Nanobody variants against a Caulobacteraceae DUF4258 protein

The site on this DUF4258 domain-containing protein from Caulobacteraceae posed a problem of mixed chemistry. Its strands presented valine and leucine among glutamates and an arginine, bordered by proline-containing loops. A nanobody had to cover nonpolar surface without leaving nearby charges stripped of water and unpaired. All structures and binding effects described here came from computation, not experiment.

Target sequence: MKPLRFTRHALVERMPRYGLTREIVEAIVRQPDWVELDPDAPAVERRFGRPPGFIRHVRVACVEEEDHIRVVSVFPDRNARPPDAS

Starting nanobody: QLQLVESGGGLVQAGGSMRLSCAASGTISNYIVGWHRQAPGKQRELVARILSTKTAYDDSVKGRFTISRDNTKNTVYLQMNSLKVEDTAVYYCAAAEIYPRGRPYSPHTYWGQGTQVTVSS

Structure prediction before any mutation:
Amino acid sequence: MKPLRFTRHALVERMPRYGLTREIVEAIVRQPDWVELDPDAPAVERRFGRPPGFIRHVRVACVEEEDHIRVVSVFPDRNARPPDAS
Amino acid sequence: QLQLVESGGGLVQAGGSMRLSCAASGTISNYIVGWHRQAPGKQRELVARILSTKTAYDDSVKGRFTISRDNTKNTVYLQMNSLKVEDTAVYYCAAAEIYPRGRPYSPHTYWGQGTQVTVSS
């Protein structure tokens, strides 16, 4: 499995603000409930999961690189809507 | 094993339009499908991606290129309008399978052989 690398923005600003640990974010990155495209950056994927104790789905914006997955942003997303089961 | 075949490339004058097709050997509804391009002497770059009805574009092509798909034909299209000489490249179709819920998400990417697009001034 590729290792995760976190940007300073994600690790220092966003994760502490929302009580998100590396372990929580990694679980979402490796087993998301669903994936969306970032409309402004085609290399960026939005991976969603709802960890224990969270009311909202957490969005993890990340980029698949050759040797690692780069986590660029994380936050609980009040507008997240799981896709239809179709 | 998914196979991808690009078509529709060729020679076009600057300002013109061209539509590329990427035909898949199987169902692509659970794939992120994208177009990449590689100009001579440059690294391959991601141009556009589509997943379900959602799309994303590189800034260099926004407003000019449109990615779309027809699941009944297992085909993804790239409509290229207002073409520029700098759009000259080999265009590659790529598809990565989504593995939601109950499995680790570790997508494998399938690549086509590419189709040449040449934009002349």

Numbering was sequential along each chain, not by an antibody scheme. At the start, binder Ile32, Arg49 and Leu51 gathered around target Leu37, and Arg49 also paired with target Glu45. Binder Leu46 and Ala56 lay against the target loop around Pro42, while binder Tyr105 reached target Arg30, Val35 and Arg47.

P107G, in CDR3, was expected to hurt greatly. The proline had only grazed target Glu64, yet with glycine the binder could not be placed reliably. So light a contact did not explain the result.

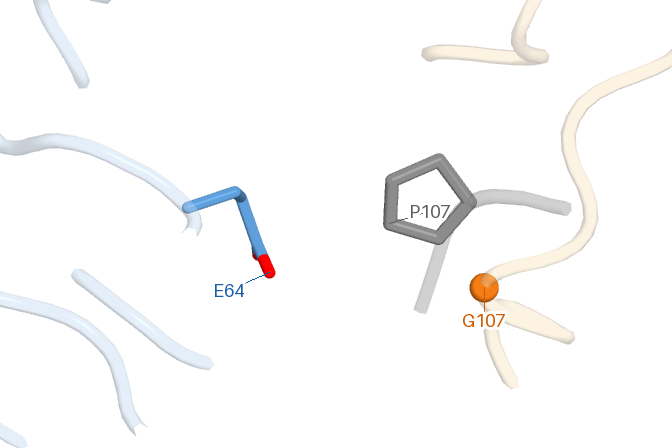
P107G laid onto the earlier pose near target Glu64, with the old side chain gray, the new one orange and target residues blue. Dashes in these pictures mark polar contacts in a single prediction; the discussion ignores those that don't recur across predictions.

A96R, also in CDR3, was computed to be favorable. Alanine had made no stable contact, whereas arginine formed a salt bridge with target Glu45 and rested against Glu64. Reaching these acids probably outweighed repulsion from nearby target Arg47. Binder Leu51 and Ile98 also took over contact with target Val35 from binder Tyr105. A96R was carried forward.

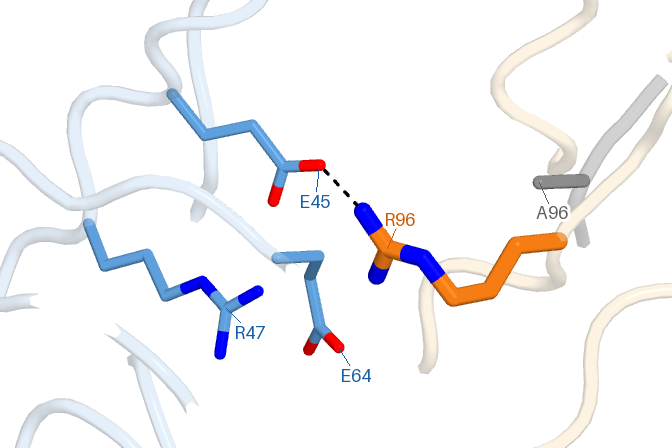
A96R with target Glu45, Arg47 and Glu64.

L51N+R96Y+G102L was computed to be strongly unfavorable against the best design so far, and gave no dependable pose. It put a polar amide where leucine had covered target Val35 and Leu37, removed the arginine just paired with target Glu45, and enlarged a glycine whose backbone had bonded to target Gln31. Any of these could have contributed.

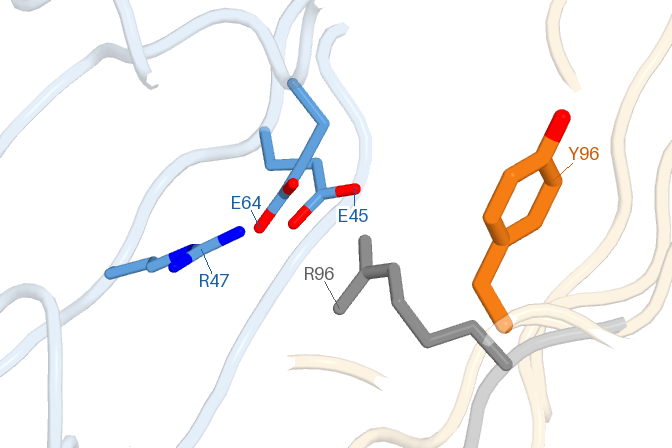
R96Y laid onto the earlier pose, with target Glu45, Arg47 and Glu64.

T53D+K54M+H108L was expected to help. In CDR2, Lys54 had only brushed target Leu37, while methionine settled against both Glu36 and Leu37, plausibly because a flexible nonpolar chain suited that strand. Binder positions 53 and 108 made no persistent contact before or after. No substitution was tested alone, and all three were kept.

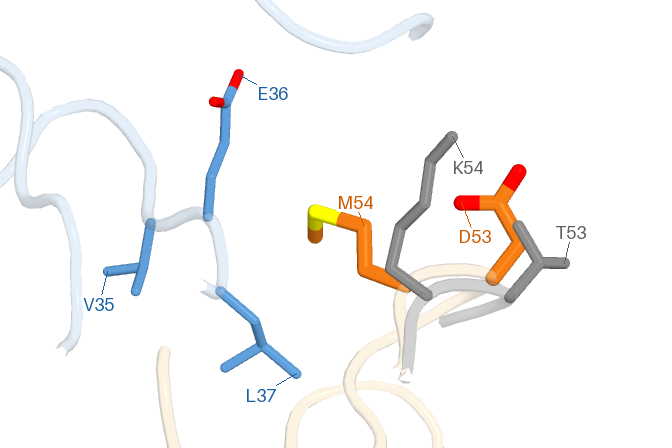
K54M and T53D with target Val35, Glu36 and Leu37.

For R49N+T55M+D58W, the computed effect was unfavorable. Binder Asn49 retained a hydrogen bond to the backbone of target Pro42, but lost the one to Ala43 and the salt bridge to Glu45. Binder Met55 stayed as peripheral as threonine, and Trp58 leaned on target Pro42. The added packing may have been too little to replace the arginine.

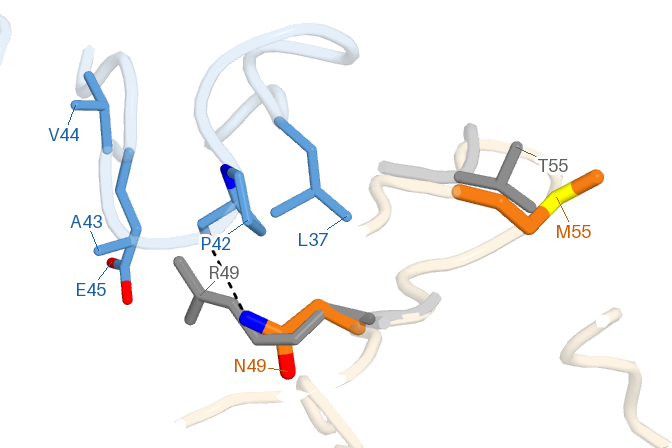
R49N and T55M with target Leu37, Pro42, Ala43 and Glu45.

I32K+M54K+G102N was expected to hurt badly. No reliable complex emerged. Binder Ile32 and Met54 had both covered target Leu37, so the lysines may have brought too much charge to a nonpolar patch. The effect of replacing binder Gly102, near target Gln31, could not be separated.

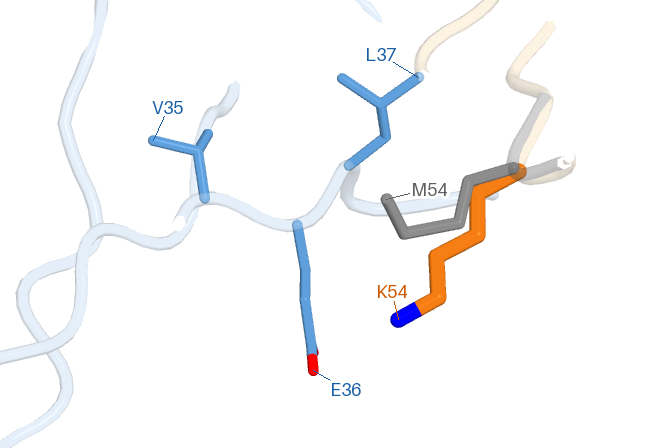
M54K laid onto the earlier pose, with target Val35, Glu36 and Leu37.

R49Y alone was computed to be highly unfavorable, leaving the binder's placement uncertain. Arginine had bonded to the backbone of target Pro42 and Ala43 while pairing with Glu45. A neutral ring, like the shorter asparagine, presumably could not do both jobs.

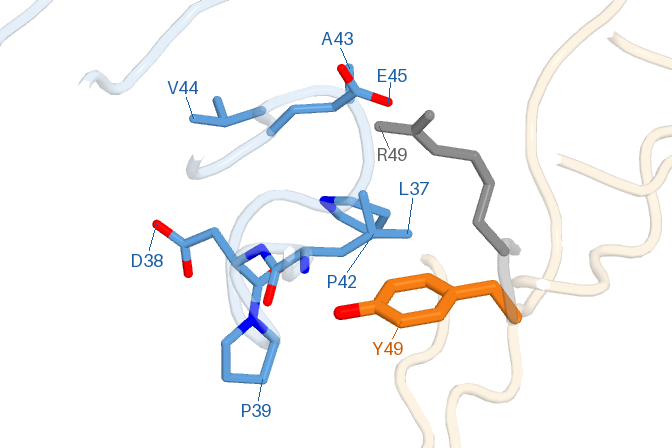
R49Y with target residues including Pro42, Ala43 and Glu45.

G102S was computed to be about neutral. Glycine had skimmed target Gln31 in this design, and serine held no lasting contact, so little seemed to be at stake. Glycine was retained.

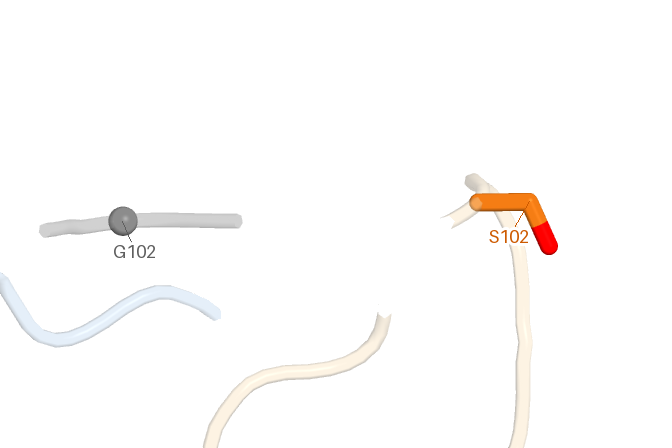
G102S, with the old binder laid onto the new pose and no target residue close enough to draw.

I32H+D58W+G102Y was expected to hurt considerably. Binder His32 kept contact with target Leu37 but not Glu45, the tryptophan met target Pro42, and the tyrosine only grazed target Gln31. The pose shifted, separating binder Met54 from target Leu37 and breaking a salt bridge between binder Lys62 and target Asp40. That rearrangement may have been the cost, though it could not be traced to one substitution.

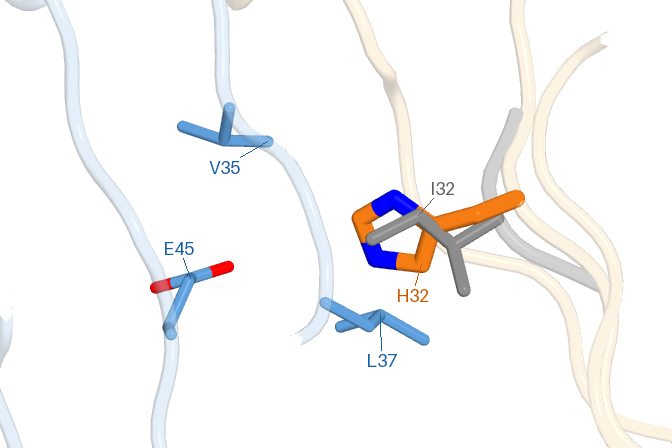
I32H with target Val35, Leu37 and Glu45, the old binder laid onto the new pose.

The computed effect of L51M+R96N+Y105N was very unfavorable, with no trustworthy pose. The variant gave up the Arg96 charge facing target Glu45 and the tyrosine that had touched target Arg30 and bonded to Arg47. It also reshaped the cover over target Val35 and Leu37. Several parts of the interface were probably weakened together.

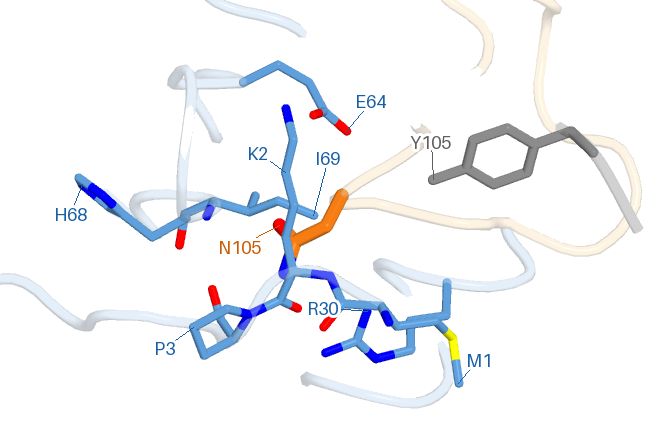
Y105N laid onto the earlier pose, with target residues including Arg30, Glu64 and Ile69.

I32L, in CDR1, was expected neither to help nor to hurt appreciably. Leucine lay against target Leu37 and Glu45 just as isoleucine had, suggesting that nonpolar bulk mattered more than branching. Isoleucine stayed.

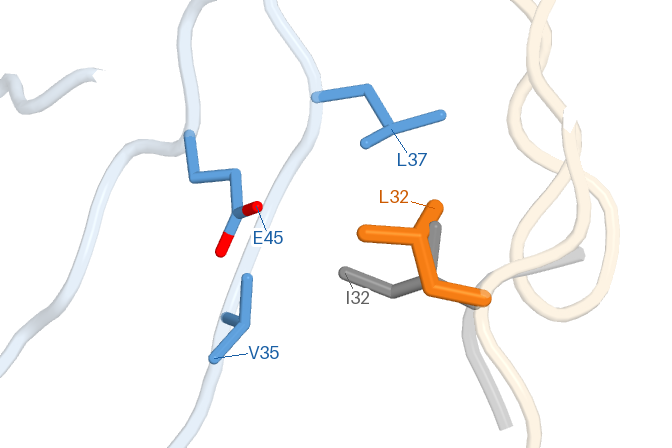
I32L with target Val35, Leu37 and Glu45.

P107G, now made in the design carrying A96R+T53D+K54M+H108L, was computed to be strongly favorable. Proline had no stable contact here, but the glycine backbone hydrogen-bonded to target Lys2. Binder Arg96 added a salt bridge to target Glu64, binder Ile98 reached target Arg47, and binder Lys62 bonded to the backbone of target Pro39. In exchange, binder Ala56 left that proline, and binder Tyr105 lost its bond to target Arg47.

The same substitution had been expected to hurt the starting design greatly. Glycine frees a backbone that proline restrains, and that freedom perhaps paid only once residues such as binder Arg96 or Leu108 could support a useful loop shape. This variant became the best design so far.

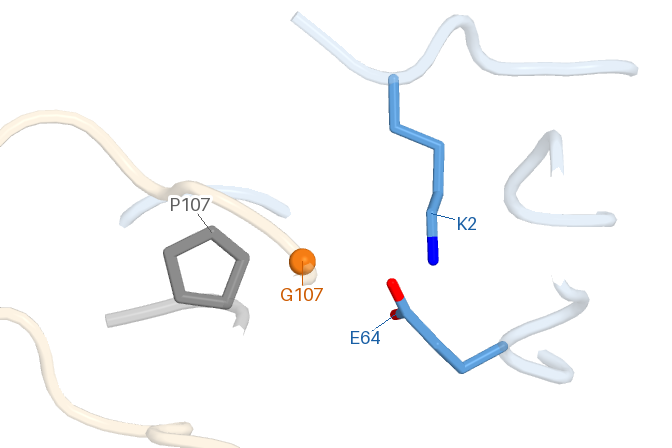
P107G with target Lys2 and Glu64.

Y105N by itself was expected to hurt. Tyrosine had rested on target Arg30 and Glu64 and hydrogen-bonded to the latter, whereas asparagine made only a bond between its backbone and that of target Arg30. Binder Ile98 also lost target Arg47, and binder Lys62 lost its bond to target Pro39, so the ring may have helped seat the wider interface.

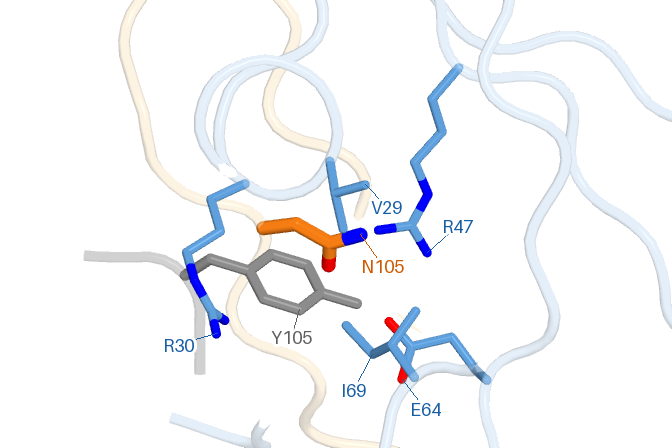
Y105N with target residues including Arg30, Arg47 and Glu64.

I98T was computed to be sharply unfavorable. The smaller, more polar threonine still met target Val35 but no longer Arg47. Binder Arg49 also lost its hydrogen bonds to the backbone of target Pro42 and Ala43, which might explain so large an effect from a modest change.

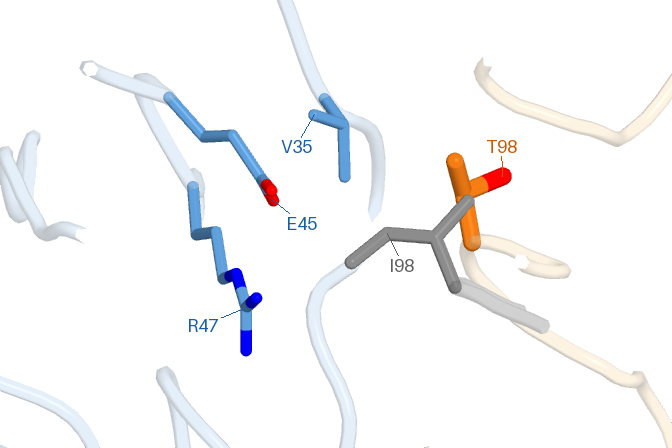
I98T with target Val35, Glu45 and Arg47.

Y57M left predicted binding essentially unchanged and was not kept. Both side chains only skirted target Pro39 and Pro42, consistent with a position at the rim.

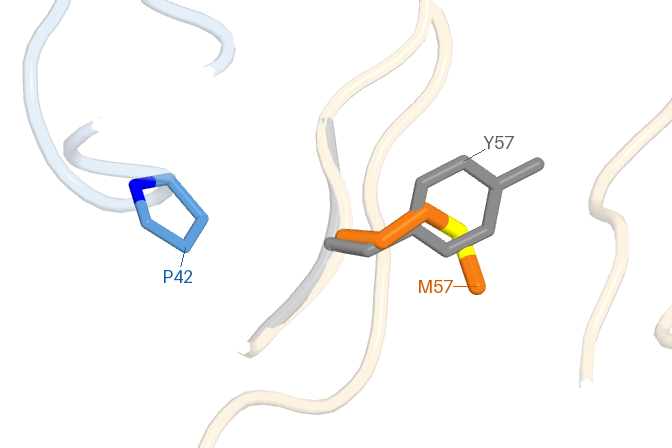
Y57M with target Pro42.

Y105E was computed to be unfavorable. Glutamate held none of the tyrosine's contacts with target Arg30 and Glu64, and the same contacts elsewhere disappeared as with asparagine. Repulsion from target Glu64 was possible, but loss of the ring better accounted for both variants.

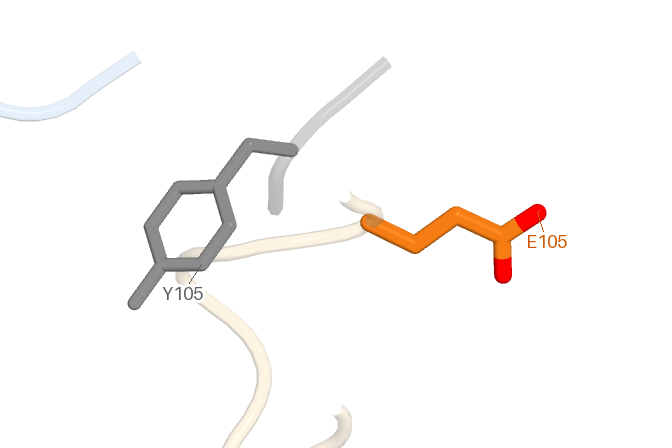
Y105E, with the old binder laid onto the new pose and no target residue near enough to show.

A56Y+P100N+P104Y was expected to hurt severely, and no credible binding arrangement was found. Binder Ala56 had sat against target Pro42, where tyrosine may not have fitted. The two CDR3 prolines had made only glancing contact around target Gln31, but could have been shaping their own loop.

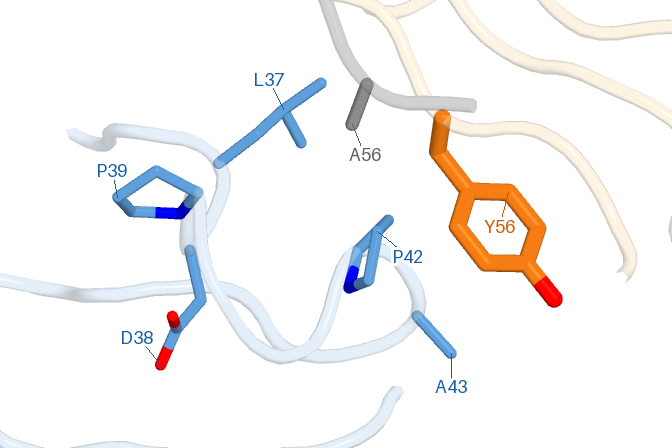
A56Y with target residues including Leu37, Pro39 and Pro42.

I50V+Y57Q+G102K was computed to be unfavorable by a wide margin. Binder positions 50 and 57 stayed peripheral, while Lys102 lost the backbone hydrogen bond that glycine made to target Gln31 in this design. Binder Arg103 lost its bond to the same residue, and binder Tyr99 stopped packing against target Val35. This suggested a disturbed CDR3, without isolating the lysine as the cause.

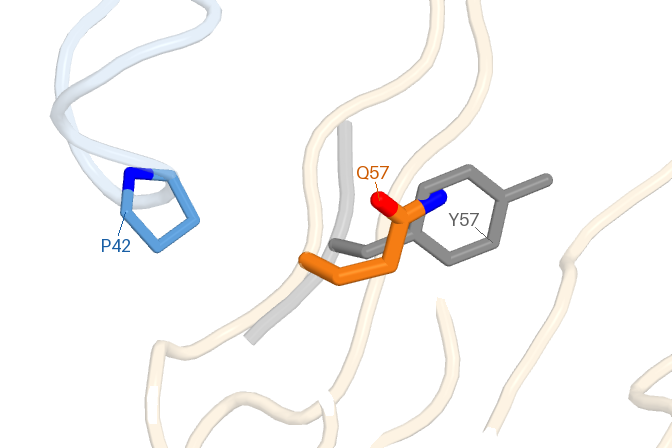
Y57Q with target Pro42.

The best design overall carried A96R+T53D+K54M+H108L+P107G and was predicted to bind far more favorably than the start, with a confidently modelled interface.

Final nanobody: QLQLVESGGGLVQAGGSMRLSCAASGTISNYIVGWHRQAPGKQRELVARILSDMTAYDDSVKGRFTISRDNTKNTVYLQMNSLKVEDTAVYYCAAREIYPRGRPYSGLTYWGQGTQVTVSS

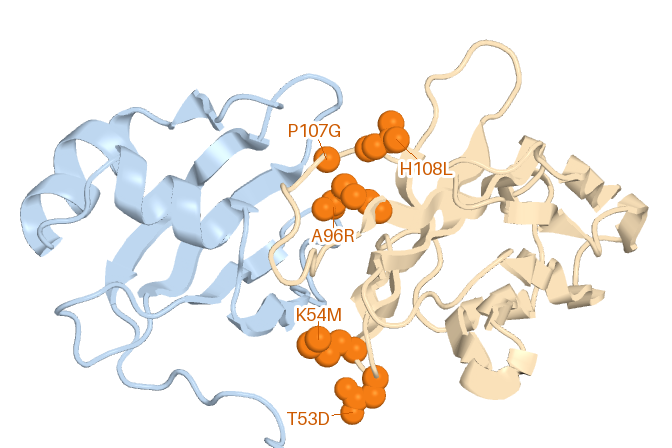
The final complex, with the target pale blue, the binder pale orange and side chains that differ from the start as orange spheres.

For this target, the predictions favored nonpolar cover over the strands, with long positive side chains reaching the acids. On the binder, that meant isoleucine or leucine at 32, along with Leu51, Met54, Ile98 and Tyr99, around target Val35 and Leu37. Binder Arg49 tied target Glu45 to the neighboring loop backbone, binder Arg96 paired with target Glu45 and Glu64, and binder Lys62 met target Asp40. In CDR3, tyrosine was preferred at 105, against target Arg30 and Glu64, while glycine at 107 was favored only with the other retained substitutions in place.

The predictions argued against replacing binder Arg49 with a neutral residue, or putting smaller polar residues at 98 or 105. Combined variants gave less certain warnings against charge beside target Leu37 and bulk at binder positions 56 and 102. They also showed that a backbone substitution had to be judged in the design that would carry it.